# Design review: a minibinder against a Tistrella AMIN domain-containing protein

Target sequence, which may be one domain of the full protein: MLAVLAGLAAMPAQAEDAAARYRSIFTINGQPQAVMLTLDGTQGPDSRLRLAFGAPRNCIIDFEAVGRRDGVQSFAARRASPGSWCERQLGEMAEVRVLGIEGDEISYEFRTARAPAERHVGLK

Starting binder, 71 residues: DEERRAYQRAIEILARALQAARAAGAPESVIRRLIRGLAYLQFKQGYDYSKRDGSGYAEDFEQDEDFFLDD

Backbone model:
């Protein structure tokens, strides 16, 4: 038995279980709007994504993965803060497309049925 | 509310600073720091407001303390 197995104990990178959080500034009606993107899980069919909108909107949208095409994972809105601006985005079929993750940055698009896609960069 | 107005003034100052920094071609590190600072203020204001008024926004951020203490 020449195999050395003692050094192969699981070395779980504890960071892989943490949801990644990325900060963006959208422009809505000419005003800055802080948005936190939380990506929970890997970029696969079980992934969940949240956009949290800070003041003044103070609301969230929860998204679920709905497909991957050309390396781009799409997320469709499924739940939003009741009675909020976010709920109106849900009703307009808000979608996020994750274009890529590199280092501590995420590139993504946000769109609705009534507005063209806007590209954003989120920072850890 | 005086506290809310103070946050709003700080947000306006940082928003103008970010716009000016981009127009002047400031280094990307400066731009990123301004973005993080502006986001901190808007999320802090949103969290504090929701917590006070019971709107439910703060309850949606179950990890809120970690959220504000990160970097």
């Amino acid at each position: 038995m020449l195999a050395v197995l003692a050094g192969l104990a699981a070395m779980p990178a504890q960071a892989e279980d943490a949801a990644a959080r990325y900060r963006s500034i959208f422009t809505i009606n000419g005003q800055p709007q802080a948005v936190m993107l939380t990506l929970d899980g890997t970029q696969g069919p079980d992934s969940r994504l949240r956009l949290a909108f800070g003041a003044p909107r103070n609301c969230i949208i929860d998204f679920e993965a709905v497909g991957r095409r050309d390396g781009v994972q799409s997320f469709a809105a499924r739940r939003a803060s009741p009675g909020s601006w976010c709920e109106r985005q849900l009703g307009e079929m808000a979608e996020v497309r994750v274009l890529g993750i590199e280092g501590d940055e995420i590139s993504y698009e946000f769109r609705t049925a009534r507005a063209p896609a806007e590209r954003h960069v989120g920072l850890k | 509310d005086e506290e809310r107005r103070a946050y709003q003034r700080a947000i306006e100052i940082l928003a103008r600073a970010l716009q000016a920094a981009r127009a002047a071609g400031a280094p990307e590190s400066v731009i990123r720091r301004l973005i993080r600072g502006l986001a901190y203020l808007q999320f802090k204001q949103g969290y504090d407001y929701s917590k006070r008024d019971g709107s439910g926004y703060a309850e949606d951020f179950e990890q809120d303390e970690d959220f504000f203490l990160d970097d």

The site was formed by strands and adjoining loops of the target. On binder helix 2, R32 paired with target E105, I35 and L38 covered target I25, and Q42 hydrogen-bonded to the target backbone at P32, A34 and A55. Binder F43 lay on a largely nonpolar patch of target A34, V35, M36, A52, F53 and G54. From helix 3, Y57 reached target F53 and N58 to I60, while F67 met target M36.

All structures and outcomes described here were predicted by computation, and none was measured in an experiment.

## The nonpolar patch and the face of helix 2

Trial 1 combined F43Y and Y57F, and predicted affinity decreased from that of the starting design. The first replacement added a hydroxyl to the ring on the nonpolar patch, and the second removed the hydroxyl bonded to the backbone of target F53. Burying a polar group may have been costly, but the variant could not be placed reliably, so the cause stayed uncertain.

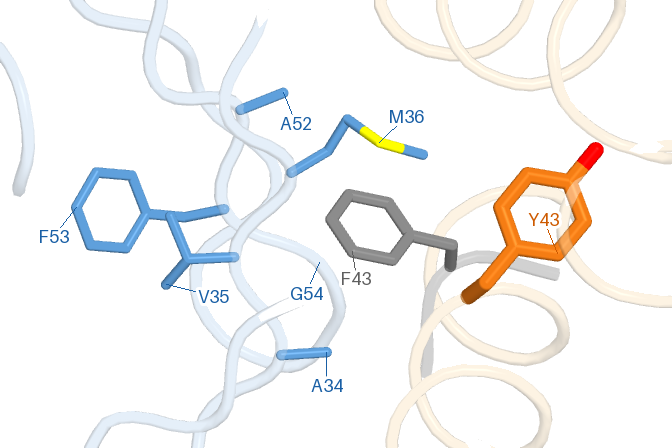
F43Y beside target A34, M36 and F53, with the old side chain gray, the new one orange and target residues blue. Here and below, any dashes link polar atoms that lie close in one sampled model; the discussion ignores those that don't recur across predictions.

Trial 2 made F43N, Y57N and F67E, and the modelled interface deteriorated sharply. Rings that had covered target M36, A52 and I60 gave way to polar or charged side chains. No dependable binding mode emerged, plausibly because so much hydrophobic surface was lost together.

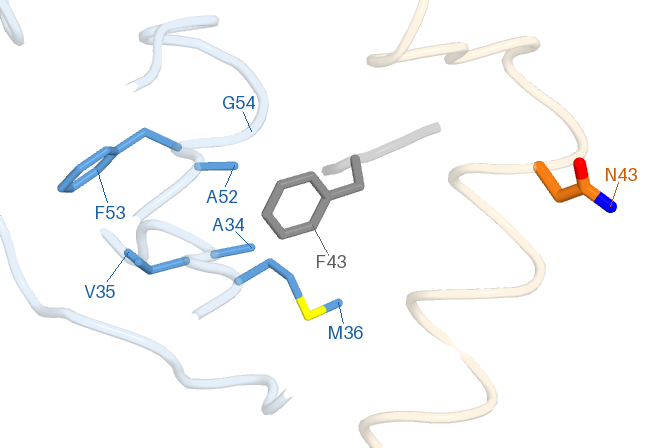
F43N near target A34, M36 and F53, with the variant laid onto the earlier design's pose.

In trial 3, R32E, I35Y and Y49K came out behind in the prediction. R32E put an acid where arginine had paired with target E105, and I35Y enlarged a side chain lying against target I25 and L123. Binder Y49 had only grazed target N58. Repulsion or crowding could have been responsible, although the new contacts were unresolved.

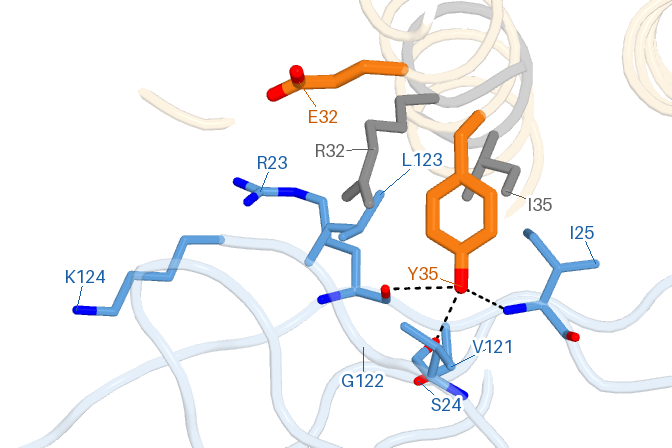
I35Y and R32E with target R23, I25, L123 and K124.

Trial 4, Q42K alone, was predicted to weaken binding greatly. Glutamine's amide can both donate and accept hydrogen bonds, which suited the target backbone at P32, A34 and A55. Lysine only donates, and its charge is costly to bury. That mismatch was a likely cause, though the variant had no reliable placement.

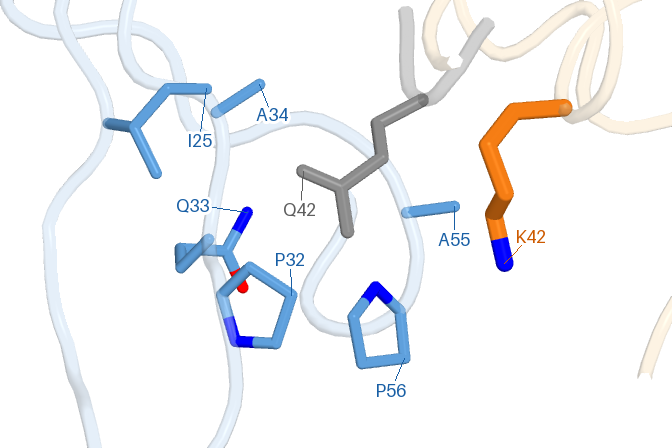
Q42K near target P32, A34 and A55, with the variant overlaid on the earlier pose.

Trial 5 brought R32H, Q42Y and Q45V, and predicted affinity was lower. It removed the arginine paired with target E105, the amide at binder position 42, and the glutamine resting against target A55. The complex was too uncertain to separate these effects, and the starting design remained the running best.

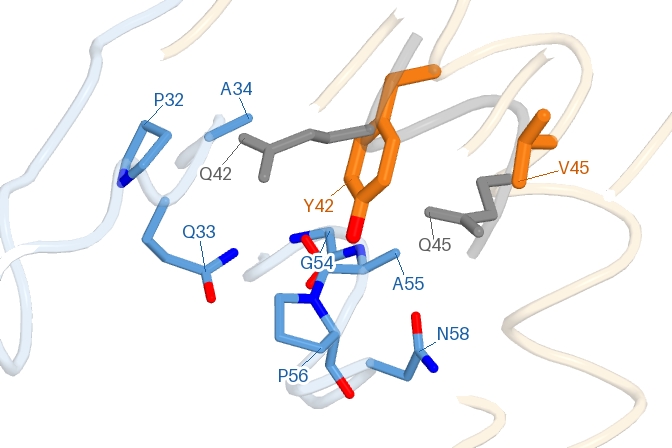
Q42Y and Q45V near target P32, A34 and A55, overlaid on the earlier pose.

## Helix 1, helix 3 and the flanks of the site

With A15F and Y57F in trial 6, the modelled interface improved greatly. On helix 1, alanine had scarcely reached target P32, whereas phenylalanine lay against both Q31 and P32. Binder F57 stayed on target N58, C59 and I60 but lost the hydrogen bond to F53. Aromatic rings fit well against proline, making F15 a plausible contributor, though it was not tested alone. Both replacements entered the running best.

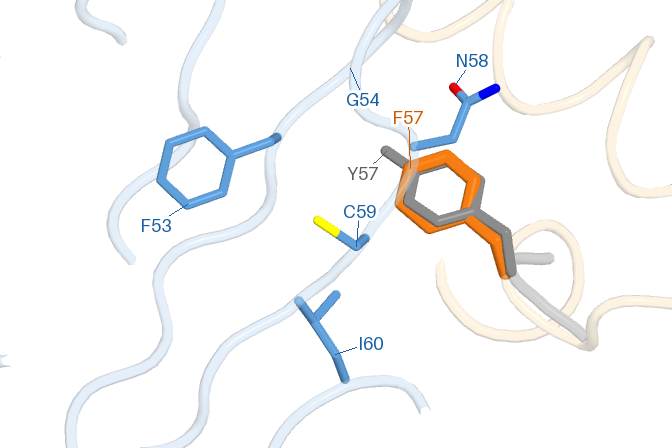
Y57F with target F53, N58, C59 and I60.

Trial 7 introduced F15I, F61I and F67Q, and predicted affinity decreased. Binder I15 kept target P32 but lost Q31, and Q67 exchanged contacts with target M36 and R23 for a hydrogen bond to R21. Position 61 only skimmed target A52 either way. Reduced aromatic coverage may have outweighed the new polar contact.

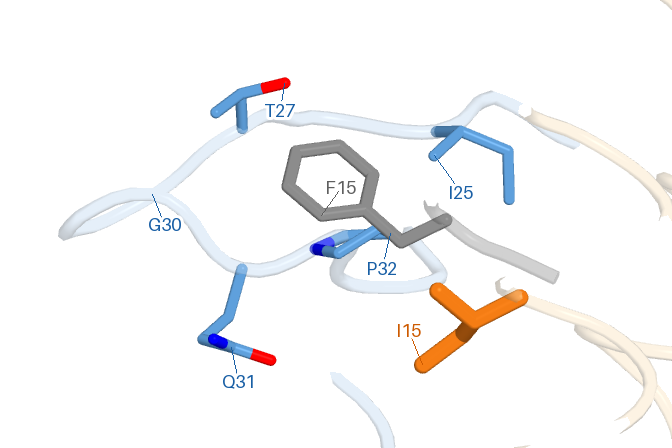
F15I beside target T27, Q31 and P32.

D70S, in trial 8, left predicted affinity essentially unchanged. Neither side chain held a steady contact from the binder's tail. A few contacts shifted elsewhere, and the replacement was not kept.

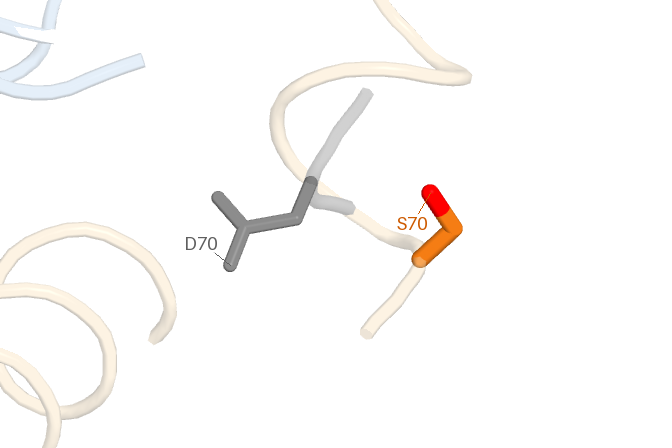
D70S, with the old binder laid onto the new pose and no target residue close enough to draw.

Trial 9 paired R32K with L38W and came out behind in the prediction. Lysine preserved the salt bridge that R32 made with target D104 in the running best, but lost a hydrogen bond to the K124 backbone. Tryptophan spread from target I25 onto P32, Q33 and A34, while binder F15 lost target Q31 and binder L18 lost I25. The larger ring may have displaced its neighbours.

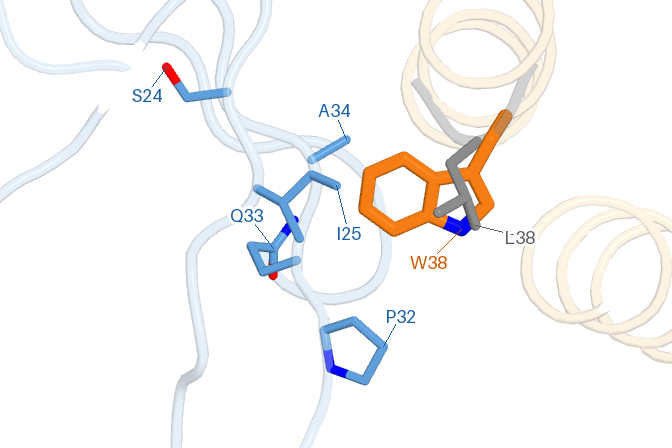
L38W with target I25, P32, Q33 and A34.

In trial 10, Y49D, F57Y and D64N were predicted to strengthen binding. Binder D49 stayed at the fringe, and the restored Y57 touched target F53 in place of C59. N64 traded a salt bridge with target R21 for a hydrogen bond and also reached M36. Binder R32 regained its pairing with target E105. No single replacement could be credited, and all three were carried forward.

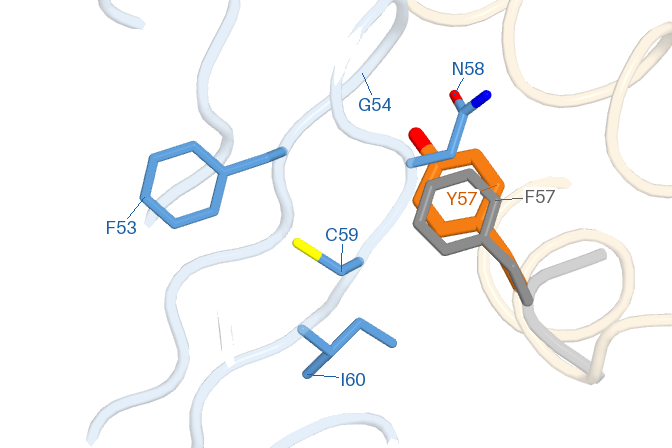
F57Y beside target F53, N58 and I60.

## The middle of helix 2

Trial 11 made A39Y and G46A, and predicted affinity was much lower. Tyrosine extended from target R23 onto A34, V35 and M36, and alanine settled against G54 and A55. However, binder I35, Q42 and Y57 lost contact with target L123, P32 and F53, respectively. Added bulk may have shifted a closely seated helix.

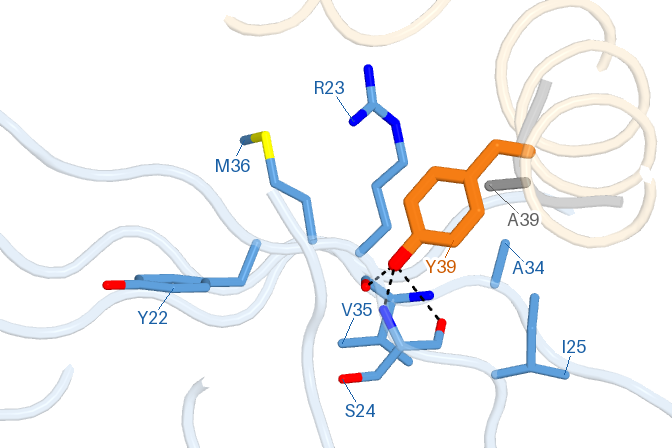
A39Y with target R23, A34, V35 and M36.

Trial 12, G46S, came out about level in the prediction. Glycine had made little contact, whereas serine met target G54 and A55 and hydrogen-bonded to N58. Packing lost by binder Q42 and Y57 may have offset this. The running best kept glycine.

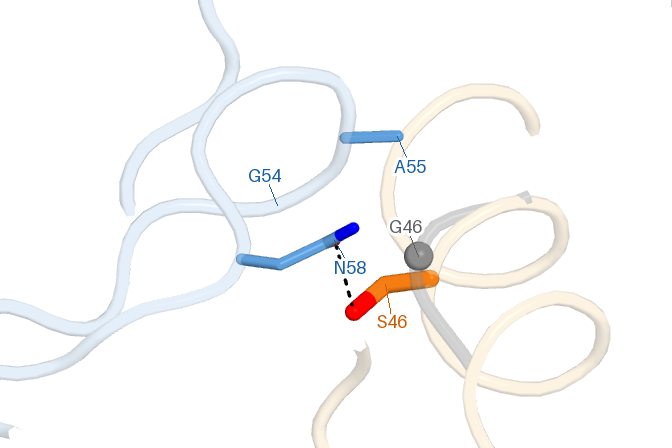
G46S beside target G54, A55 and N58.

After R36V, A39G and Q42F in trial 13, the modelled interface deteriorated severely. Valine lost the hydrogen bond to the backbone of target K124, and glycine gave up contact with R23. Phenylalanine still covered target P32, Q33 and A34 and kept the main-chain bond to A55, but this packing apparently could not replace the lost side-chain hydrogen bonds.

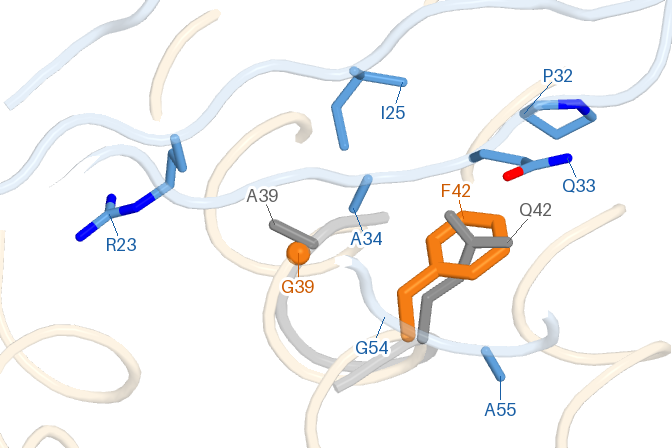
Q42F and A39G with target R23, P32, A34 and A55.

Trial 14 combined Q42I and F68Y, and predicted affinity decreased. Isoleucine extended its packing to target G54 and A55 but lacked glutamine's side-chain hydrogen bonds. Either ring at binder position 68 rested on target M36, so the missing amide was the more likely cause.

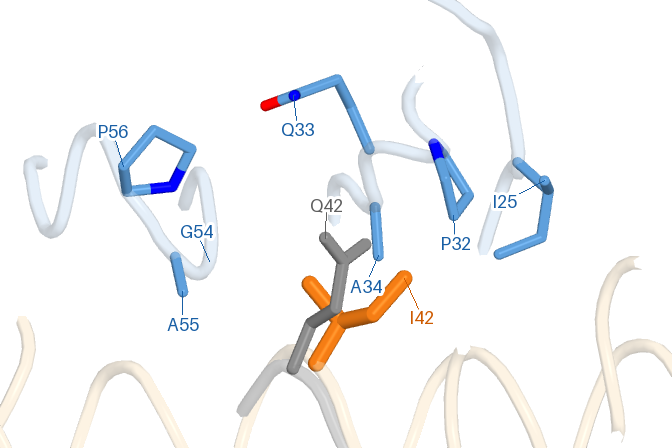
Q42I among target P32, Q33, A34, G54 and A55.

## Helix 3 and the adjoining centre of the site

With D60V alone in trial 15, predicted affinity increased. Aspartate had formed a salt bridge with target R50 while lying against I60, and valine kept only the I60 contact. A nonpolar side chain probably suited that neighbour better, since partly burying a carboxylate can cost more than a salt bridge returns. Binder D49 also gained a hydrogen bond to target N58. This variant became the running best.

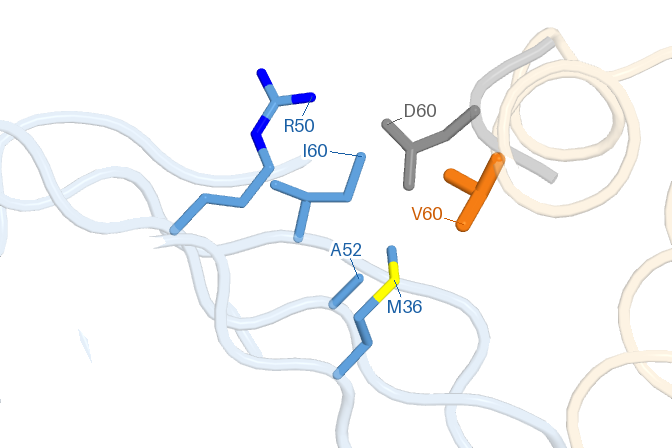
D60V with target M36, R50, A52 and I60.

Trial 16, D66T with F67Y, was predicted to weaken binding. Threonine lost the salt bridge to target R21 and found no lasting partner. Tyrosine stayed against target R23 and M36 but lost R21, Y22, K124 and the main-chain hydrogen bond to R23. Either replacement could have loosened this end of helix 3.

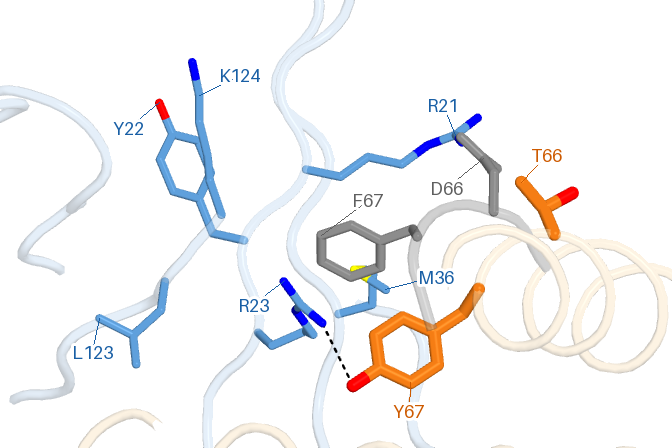
F67Y and D66T beside target R21, Y22, R23 and M36.

In trial 17, A39F, Q42A and D53N came out far behind in the prediction. Phenylalanine spread from target R23 across S24 and A34 to M36, while binder I35 lost target I25. Alanine at 42 retained only the main-chain bond to target A55, and position 53 had no stable contact before or after. Crowding at 39 and loss of the amide were both plausible causes.

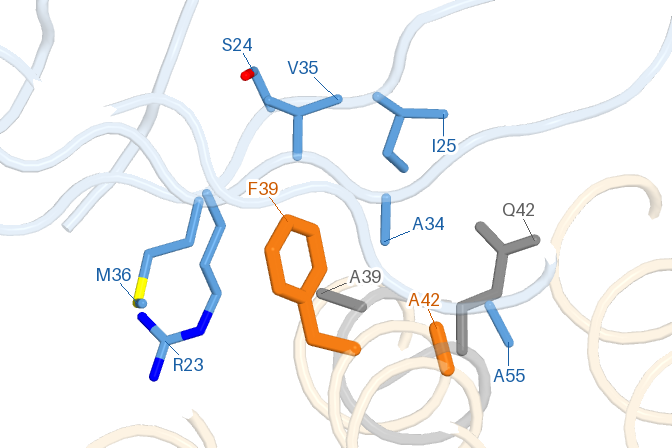
Q42A and A39F with target R23, A34, M36 and A55.

Trial 18 introduced F43L and D66W, and predicted affinity decreased steeply. Of the whole nonpolar patch, leucine reached only target M36. Tryptophan also met M36, giving up the salt bridge to R21, and binder F67 lost target R21 and Y22. The centre and edge of the interface probably both suffered.

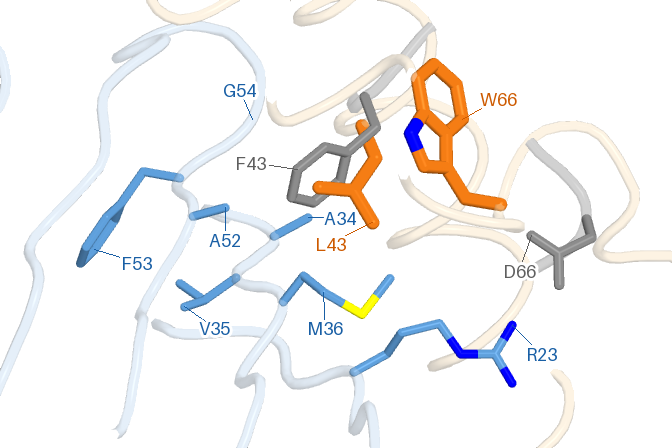
F43L and D66W with target R23, M36, A52 and F53.

## The whole interface

The best design overall came from trial 15 and was far ahead of the start in the prediction. It carried A15F, Y49D, D60V and D64N, with position 57 back to tyrosine.

Final sequence: DEERRAYQRAIEILFRALQAARAAGAPESVIRRLIRGLAYLQFKQGYDDSKRDGSGYAEVFEQNEDFFLDD

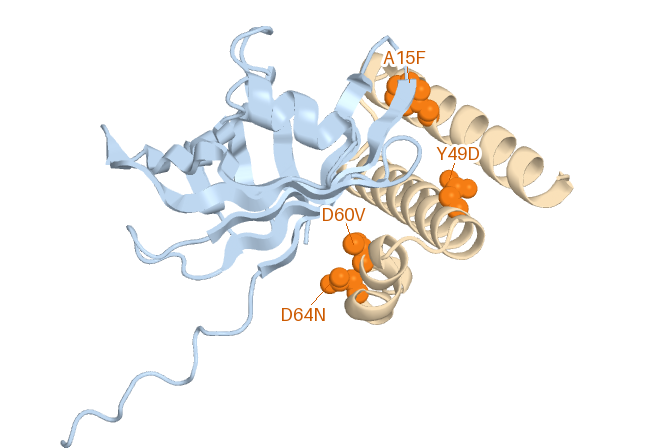
The final complex, with the target pale blue, the binder pale orange and side chains that differ from the start as orange spheres.

At the centre, the predictions favored glutamine at binder position 42, bonding to the target backbone, and phenylalanine at 43, spanning the nonpolar patch. Around them, they favored an aromatic ring at 15 against target Q31 and P32, aliphatic side chains at 35 and 38 over target I25, and valine rather than aspartate at 60 beside target I60. Position 57 accommodated tyrosine or phenylalanine. At the edges, the preferred design placed R32 near target D104 and E105, R36 at the backbone of target K124, N64 and D66 at target R21, and F67 across target R21 to R23 and M36.

Variants fared worse in the prediction when they replaced Q42, F43 or F67, removed the acid at 66, or put large rings at 35, 38 or 39, even where those rings added contacts. Among these preferences, single replacements supported only Q42 over lysine and V60 over aspartate; the others were inferred from combined changes.